Designing a minibinder against YtxJ

This site on the bacillithiol system protein YtxJ, from Bacillaceae, poses a problem of mixed chemistry. It holds arginines, acidic residues and small polar groups alongside a tryptophan and an isoleucine, and a binder that covers them must make up for the water it displaces.

The target sequence, possibly one domain of the protein: MSQQKIITVEEFETIAQEQQTFLIFKASTTCNISEDAFVEYNTYMSKNESLPSYYLYVQEARPLSNHIAEKYGVRHQSPQVLYVQNGEVTWNESHWRITVDSLTKHIG

The starting minibinder, 76 residues long: MPLTVAQLEASARELERRLDRHSGPAAEKVRESLNRLFASVRYMKRHGVTMSDEPEVEAFFRLYDEVEEAVDALEQ

Predicted complex (target, then binder):
Amino acid sequence: MSQQKIITVEEFETIAQEQQTFLIFKASTTCNISEDAFVEYNTYMSKNESLPSYYLYVQEARPLSNHIAEKYGVRHQSPQVLYVQNGEVTWNESHWRITVDSLTKHIG
Amino acid sequence: MPLTVAQLEASARELERRLDRHSGPAAEKVRESLNRLFASVRYMKRHGVTMSDEPEVEAFFRLYDEVEEAVDALEQ
């Protein structure tokens, strides 16, 4: 599993300083919709292991989740995937719309 | 795996169960939003709303995200 779990703003800022292109996935620990989206995200990542990717659980990482929304100016949603390129979120998606197909279409 | 209105309802019921652990003015305000979330579910059932491209599903998720965040805050 190439995806790395993150919890703190410090962890995230280190990643953001070192990586020009990466994916962030926000999950909820108790939502069936989030479970389905997480399966889709993991399936996509199993075919795209060279893309740096990070996930967080909102319930244990709320300061980080809020920080990401503030930093990029992207409204918080859960589940949500954010594709970061050169310091900007160039694509994001949420809820049932997070699928292998939508990830492939917009990221490659 | 197709998303259904029943799954949306189940997610809203989970938020209700979590909210039921709390009382007071903050919880009462969150309950008003939860009631609107359930009204959205009832509307979707009554009108046969499906998950593809419907503004009603987007409206549900806007409320859902707000309620989830508010319930999470009560649990801190």

All structures and effects on binding here are computed, not measured. Each design is made from the best one so far, called the working design. Residues belong to the binder unless marked as the target's.

The first design changes Glu58 to Met, Arg62 to Asn and Asp72 to Pro, all in helix 3. Glu58 forms a salt bridge with target Arg97, binder Arg62 lies near the like-charged target Arg75, and Asp72 engages target Gln59 and Arg62. The predicted effect on affinity is detrimental. No reliable complex emerges, plausibly because charge pairs are lost and proline strains the helix.

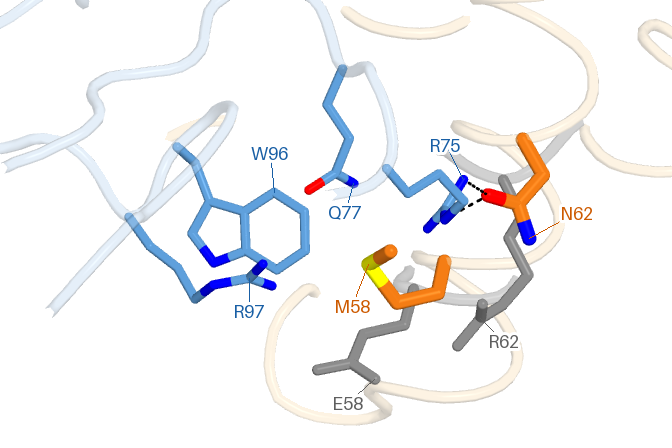
Glu58 to Met and Arg62 to Asn near target Arg75 and Arg97, with old side chains gray, new ones orange and target residues blue. Only one of the repeated predictions is pictured each time, with dashes for its possible hydrogen bonds; the description keeps to bonds found in a majority of the models.

Tyr64 to His replaces a helix 3 ring that rests against target Cys31. For binding to the target, the substitution is predicted to be beneficial, and it is kept. His64 makes no lasting contact with the target, so the contacts leave the gain unexplained.

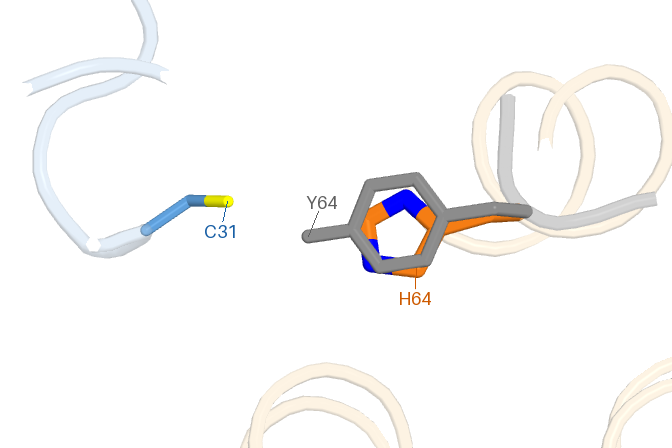
Tyr64 to His beside target Cys31.

Glu14 to Arg reverses a charge in helix 1, where the glutamate lies against target Thr30. With it, the binder may well bind much as before, and the working design stands. Arg14 meets target Asn32 and forms a salt bridge with target Glu35, perhaps gaining only enough to offset the cost of shedding water.

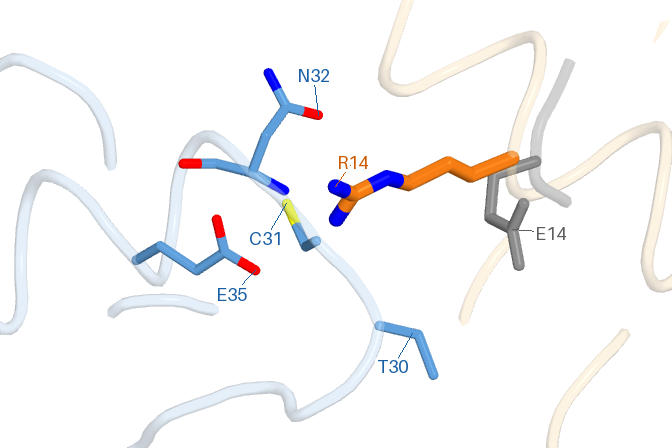
Glu14 to Arg with target Thr30, Asn32 and Glu35.

Glu14 to Arg returns with Val57 to Leu and Ala73 to Arg in helix 3, where Val57 touches target Trp96 and Ala73 has no stable partner. Together they render the modelled binder stickier toward the target, and all three are carried forward. Arg14 again reaches target Asn32 and Glu35, and also hydrogen-bonds to the backbone of target Thr30. Gln7 and Ser11 gain backbone hydrogen bonds with target Asn32, while Arg73 stays free. The larger Leu57 may cover target Trp96 better, but its contribution is not isolated.

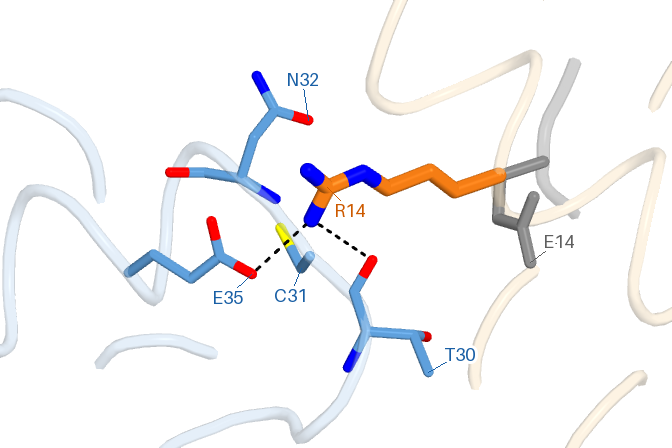
Glu14 to Arg among target Thr30, Cys31, Asn32 and Glu35.

The next design combines Ala10 to Ser, Glu54 to Phe, Glu68 to Ala and Glu69 to Lys. Ala10 in helix 1 grazes target Asn32, and loop residue Glu54 pairs with target Arg97. In helix 3, Glu68 hydrogen-bonds to target Ser28 and Glu69 leans on target Arg62. Applied to the working design, the set strongly disfavors predicted binding. The binder cannot be placed with confidence, probably because a face that meets target arginines loses three acids and acquires a lysine.

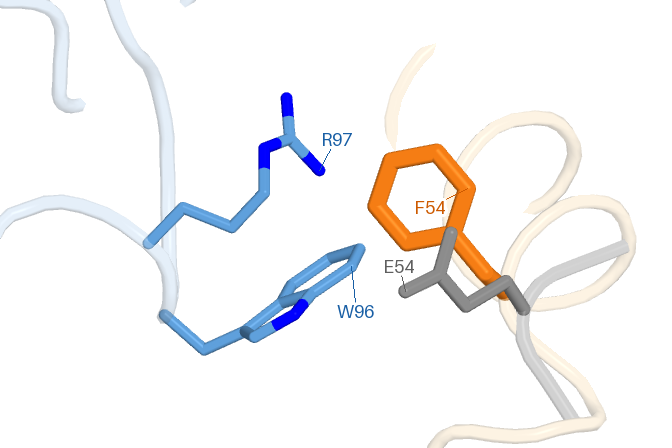
Glu54 to Phe near target Trp96 and Arg97.

Gln7 to Lys alters a helix 1 residue that hydrogen-bonds to target Asp36 and has a backbone hydrogen bond with target Asn32. The expected effect on affinity is highly beneficial, and Lys7 joins the working design. It keeps the backbone bond and forms a salt bridge with target Asp36, although Glu69 stops leaning on target Arg62. Giving the aspartate an oppositely charged partner is the likely source of the gain.

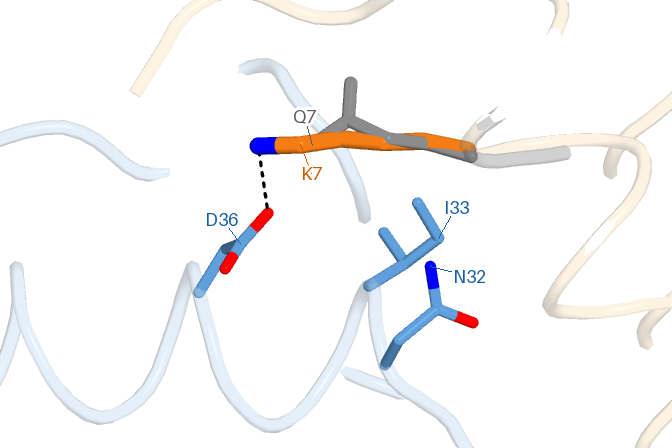
Gln7 to Lys with target Asn32, Ile33 and Asp36.

Glu58 to Val, Asp65 to Tyr and Glu69 to Ser come together in helix 3. The glutamates pair with target Arg97 and Arg62 respectively, and Asp65 hydrogen-bonds to target His95. For binding, the combination is computed to be very harmful. It yields no dependable arrangement of the two chains. Lost charge complementarity and the bulk of tyrosine could both contribute.

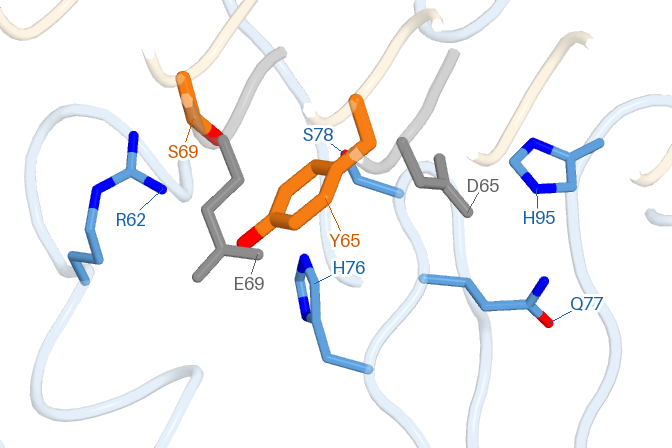
Asp65 to Tyr and Glu69 to Ser near target Arg62, Ser78 and His95.

Another design makes Met1 to Leu, Ser11 to Phe, Leu57 to Asp and Glu68 to Gln. The old residues contact target Asp36, Asn32, Trp96 and Ser28, in that order. With these substitutions, the binder is expected to bind far less avidly. Its position becomes uncertain. Phenylalanine may crowd the close approach of helix 1, and aspartate is a poor partner for a tryptophan ring.

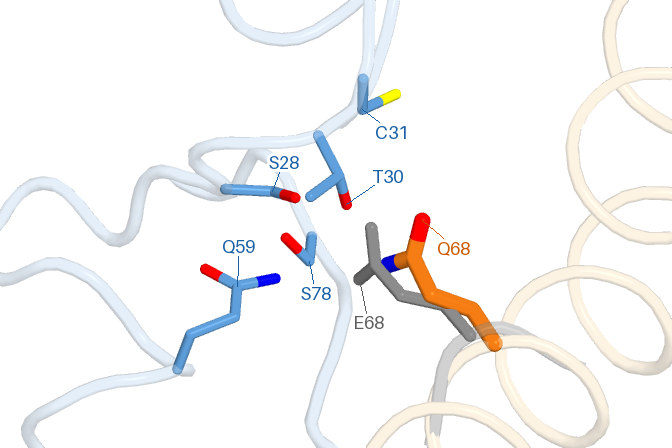
Glu68 to Gln near target Ser28, Thr30 and Gln59.

Ser11 to Ala, Met44 to Phe, Pro55 to Arg and Glu58 to Asp follow. Ser11 has its backbone bond with target Asn32 and Glu58 its salt bridge with target Arg97, while Met44 in helix 2 and Pro55 in helix 3 make no regular target contact. The set renders the binder stickier in the prediction, and all four are adopted. Ala11 and Asp58 preserve the old interactions and the other two add none, so the contacts do not reveal the cause.

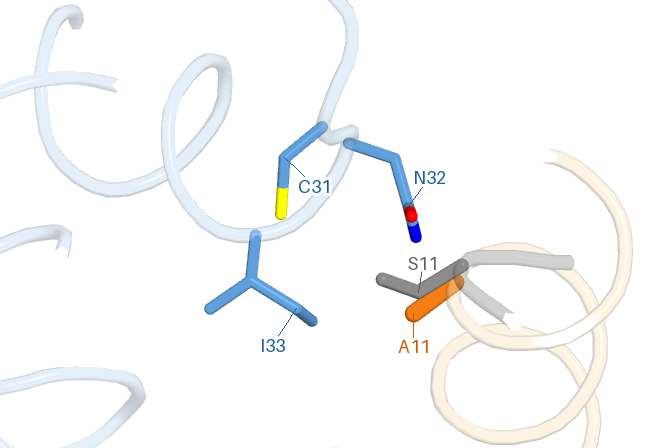
Ser11 to Ala beside target Cys31, Asn32 and Ile33.

The next substitutions are Leu3 to Gly, Glu54 to Ala, Asp58 to Gln and Asp65 to Gly. Loop residue Leu3 sits against target Trp96, Glu54 and Asp58 pair with target Arg97, and Asp65 hydrogen-bonds to target His95 and the backbone of target Ser78. Applied to the working design, they heavily disfavor modelled binding. No trustworthy complex results, presumably because nonpolar and charged anchors disappear together.

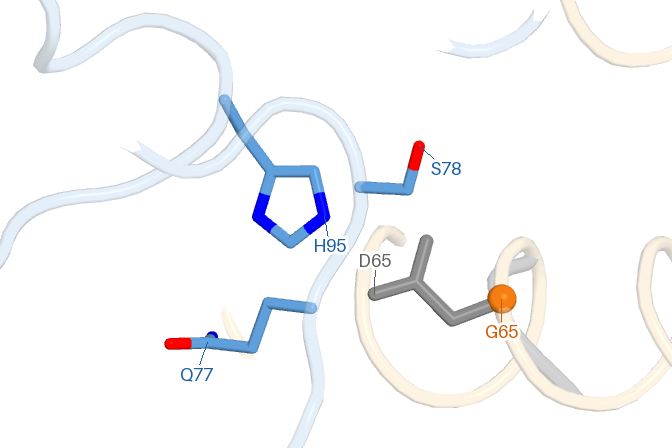
Asp65 to Gly, laid onto the earlier design's pose, with target Gln77, Ser78 and His95.

Leu3 to Gln, Arg14 to Tyr and Arg62 to Ser are tried together. Leu3 touches target Trp96, Arg14 engages target Thr30, Asn32 and Glu35, and binder Arg62 neighbors target Arg75. The computed effect on affinity is severely detrimental. Gln3 leaves the tryptophan, Tyr14 merely rests on target Thr30, and Ser62 skims target Arg75. Lys7 and Ala11 also lose their backbone bonds with target Asn32, suggesting that helix 1 has loosened.

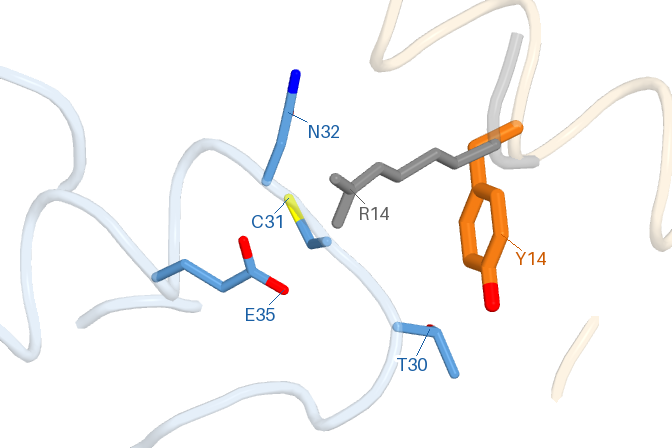
Arg14 to Tyr with target Thr30, Asn32 and Glu35.

Asp72 to Ala changes a residue that hydrogen-bonds to target Gln59 and forms a salt bridge with target Arg62. For binding to the target, this single substitution is predicted to be very harmful. Ala72 hardly reaches the arginine. Glu68 abandons target Ser28 to pair with target Arg62, Arg18 comes near that same positive charge, and Ala11 loses its bond with target Asn32. The aspartate appears to hold the wider interface in register.

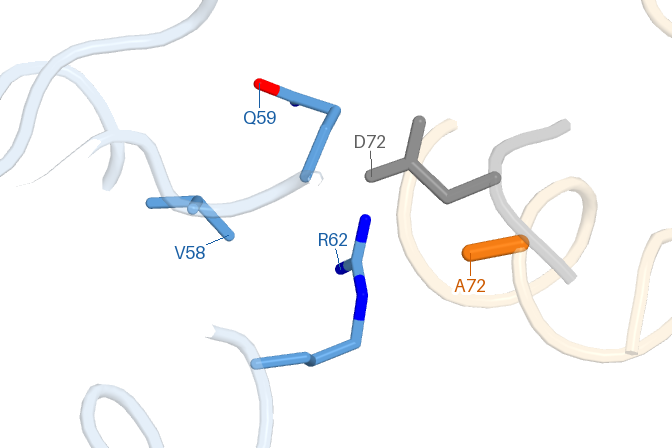
Asp72 to Ala beside target Val58, Gln59 and Arg62.

Arg18 to Gln in helix 1 arrives with Asp58 to Glu, Arg62 to Tyr and Glu68 to Leu. The old residues face target Thr30, Arg97, Arg75 and Ser28, respectively. With this set, the prediction is that the binder binds less avidly. Gln18 and Glu58 keep their partners, Tyr62 lies against target Arg75, and Glu69 gains a hydrogen bond to target His76. Leu68 only brushes its polar surroundings and cannot hydrogen-bond to target Ser28, which makes it a plausible but unproven cause.

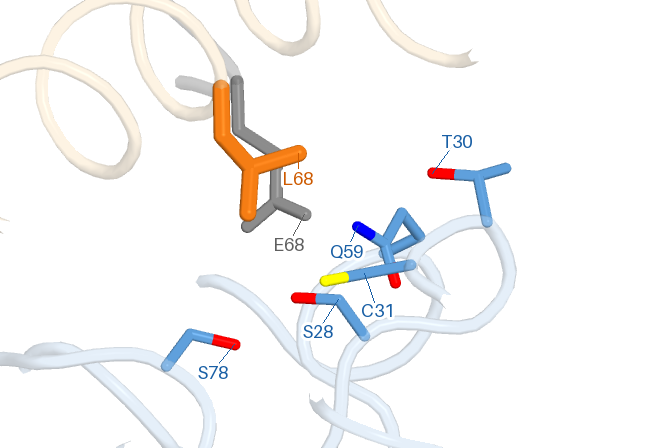
Glu68 to Leu among target Ser28, Thr30, Gln59 and Ser78.

Leu57 to Pro, Arg62 to Ala and Glu69 to Asp alter the helix 3 neighbors of target Trp96, Arg75 and Arg62, respectively. Applied to the working design, they are expected to disfavor binding. Pro57 still touches the tryptophan, now joined by Met51, Asp69 retains the salt bridge, and Ala62 is out of contact. The contacts explain little here, though proline may cover the ring less well than leucine.

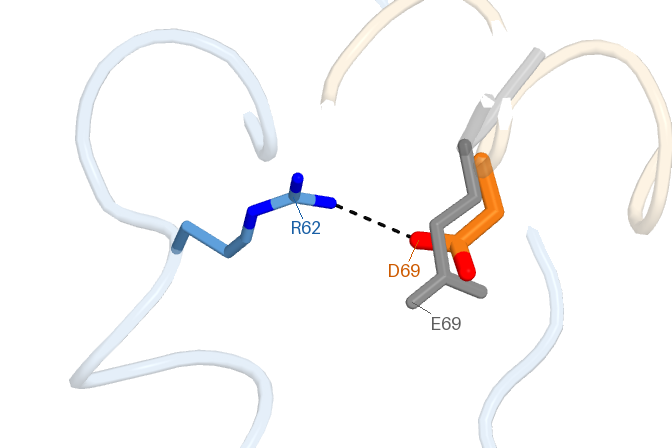
Glu69 to Asp beside target Arg62.

Ala10 to Ile is combined with Arg46 to Glu in helix 2 and Glu66 to Arg in helix 3. Only Ala10 touches the target, lightly, at its Asn32. Essentially no effect on affinity is expected, and the substitutions are not kept. Ile10 sits more fully against target Asn32 while Asp65 loses its bond to the backbone of target Ser78, changes that may cancel.

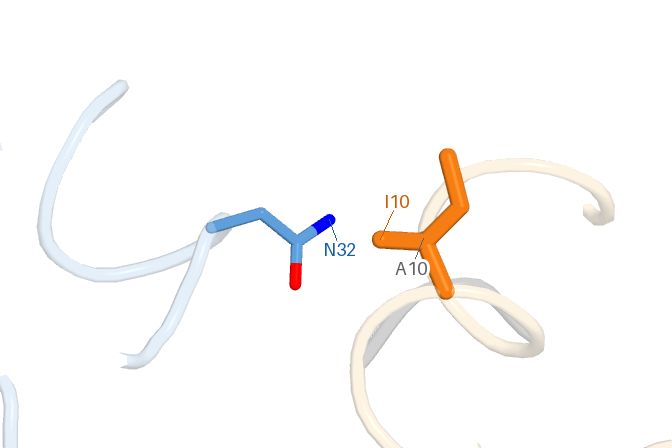
Ala10 to Ile beside target Asn32.

Phe61 to Met replaces a helix 3 ring nestled among target Ile33, His95 and Trp96. For binding, the substitution is computed to be harmful. Met61 touches the same residues, while Ala11 now meets target Ile33 and His64 meets target Cys31. A flat, rigid ring probably fits this partly aromatic patch better than a flexible chain does.

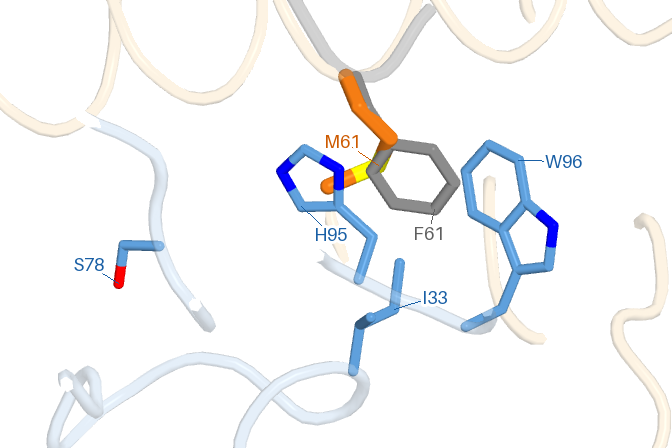
Phe61 to Met among target Ile33, His95 and Trp96.

The best design overall carries Gln7 to Lys, Ser11 to Ala, Glu14 to Arg, Met44 to Phe, Pro55 to Arg, Val57 to Leu, Glu58 to Asp, Tyr64 to His and Ala73 to Arg. Its interface is modelled with confidence, and it is predicted to bind far better than the starting design.

Its sequence: MPLTVAKLEAAARRLERRLDRHSGPAAEKVRESLNRLFASVRYFKRHGVTMSDERELDAFFRLHDEVEEAVDRLEQ

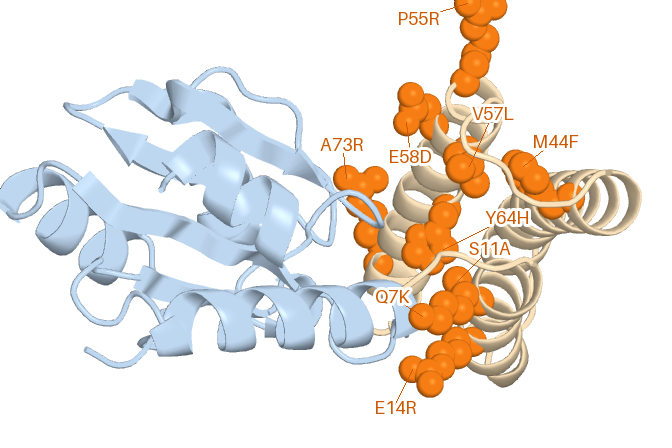
The whole final complex, with the target pale blue, the binder pale orange and side chains that differ from the start as orange spheres.

Against this target, the predictions favor a basic face on helix 1, an acidic face on helix 3 and nonpolar cover for target Trp96. Single substitutions give the clearest support to lysine at 7 facing target Asp36, an aromatic ring at 61, and aspartate at 72 facing target Gln59 and Arg62. Histidine is also preferred to tyrosine at 64, for unclear reasons.

Combined substitutions suggest, less firmly, leucines at 3 and 57, a small residue at 11, and arginine at 14, although that arginine is neutral when introduced alone. They also point to acids at 54 and 58 for target Arg97, at 65 for target His95, at 68 for target Ser28 and at 69 for target Arg62. The predictions disfavor designs that strip these acids, put polar side chains at 3 or 57, or introduce proline at 57 or 72. An apparent charge repulsion is not a sure opportunity either: no design replacing binder Arg62 improves predicted binding, though that position is never changed alone.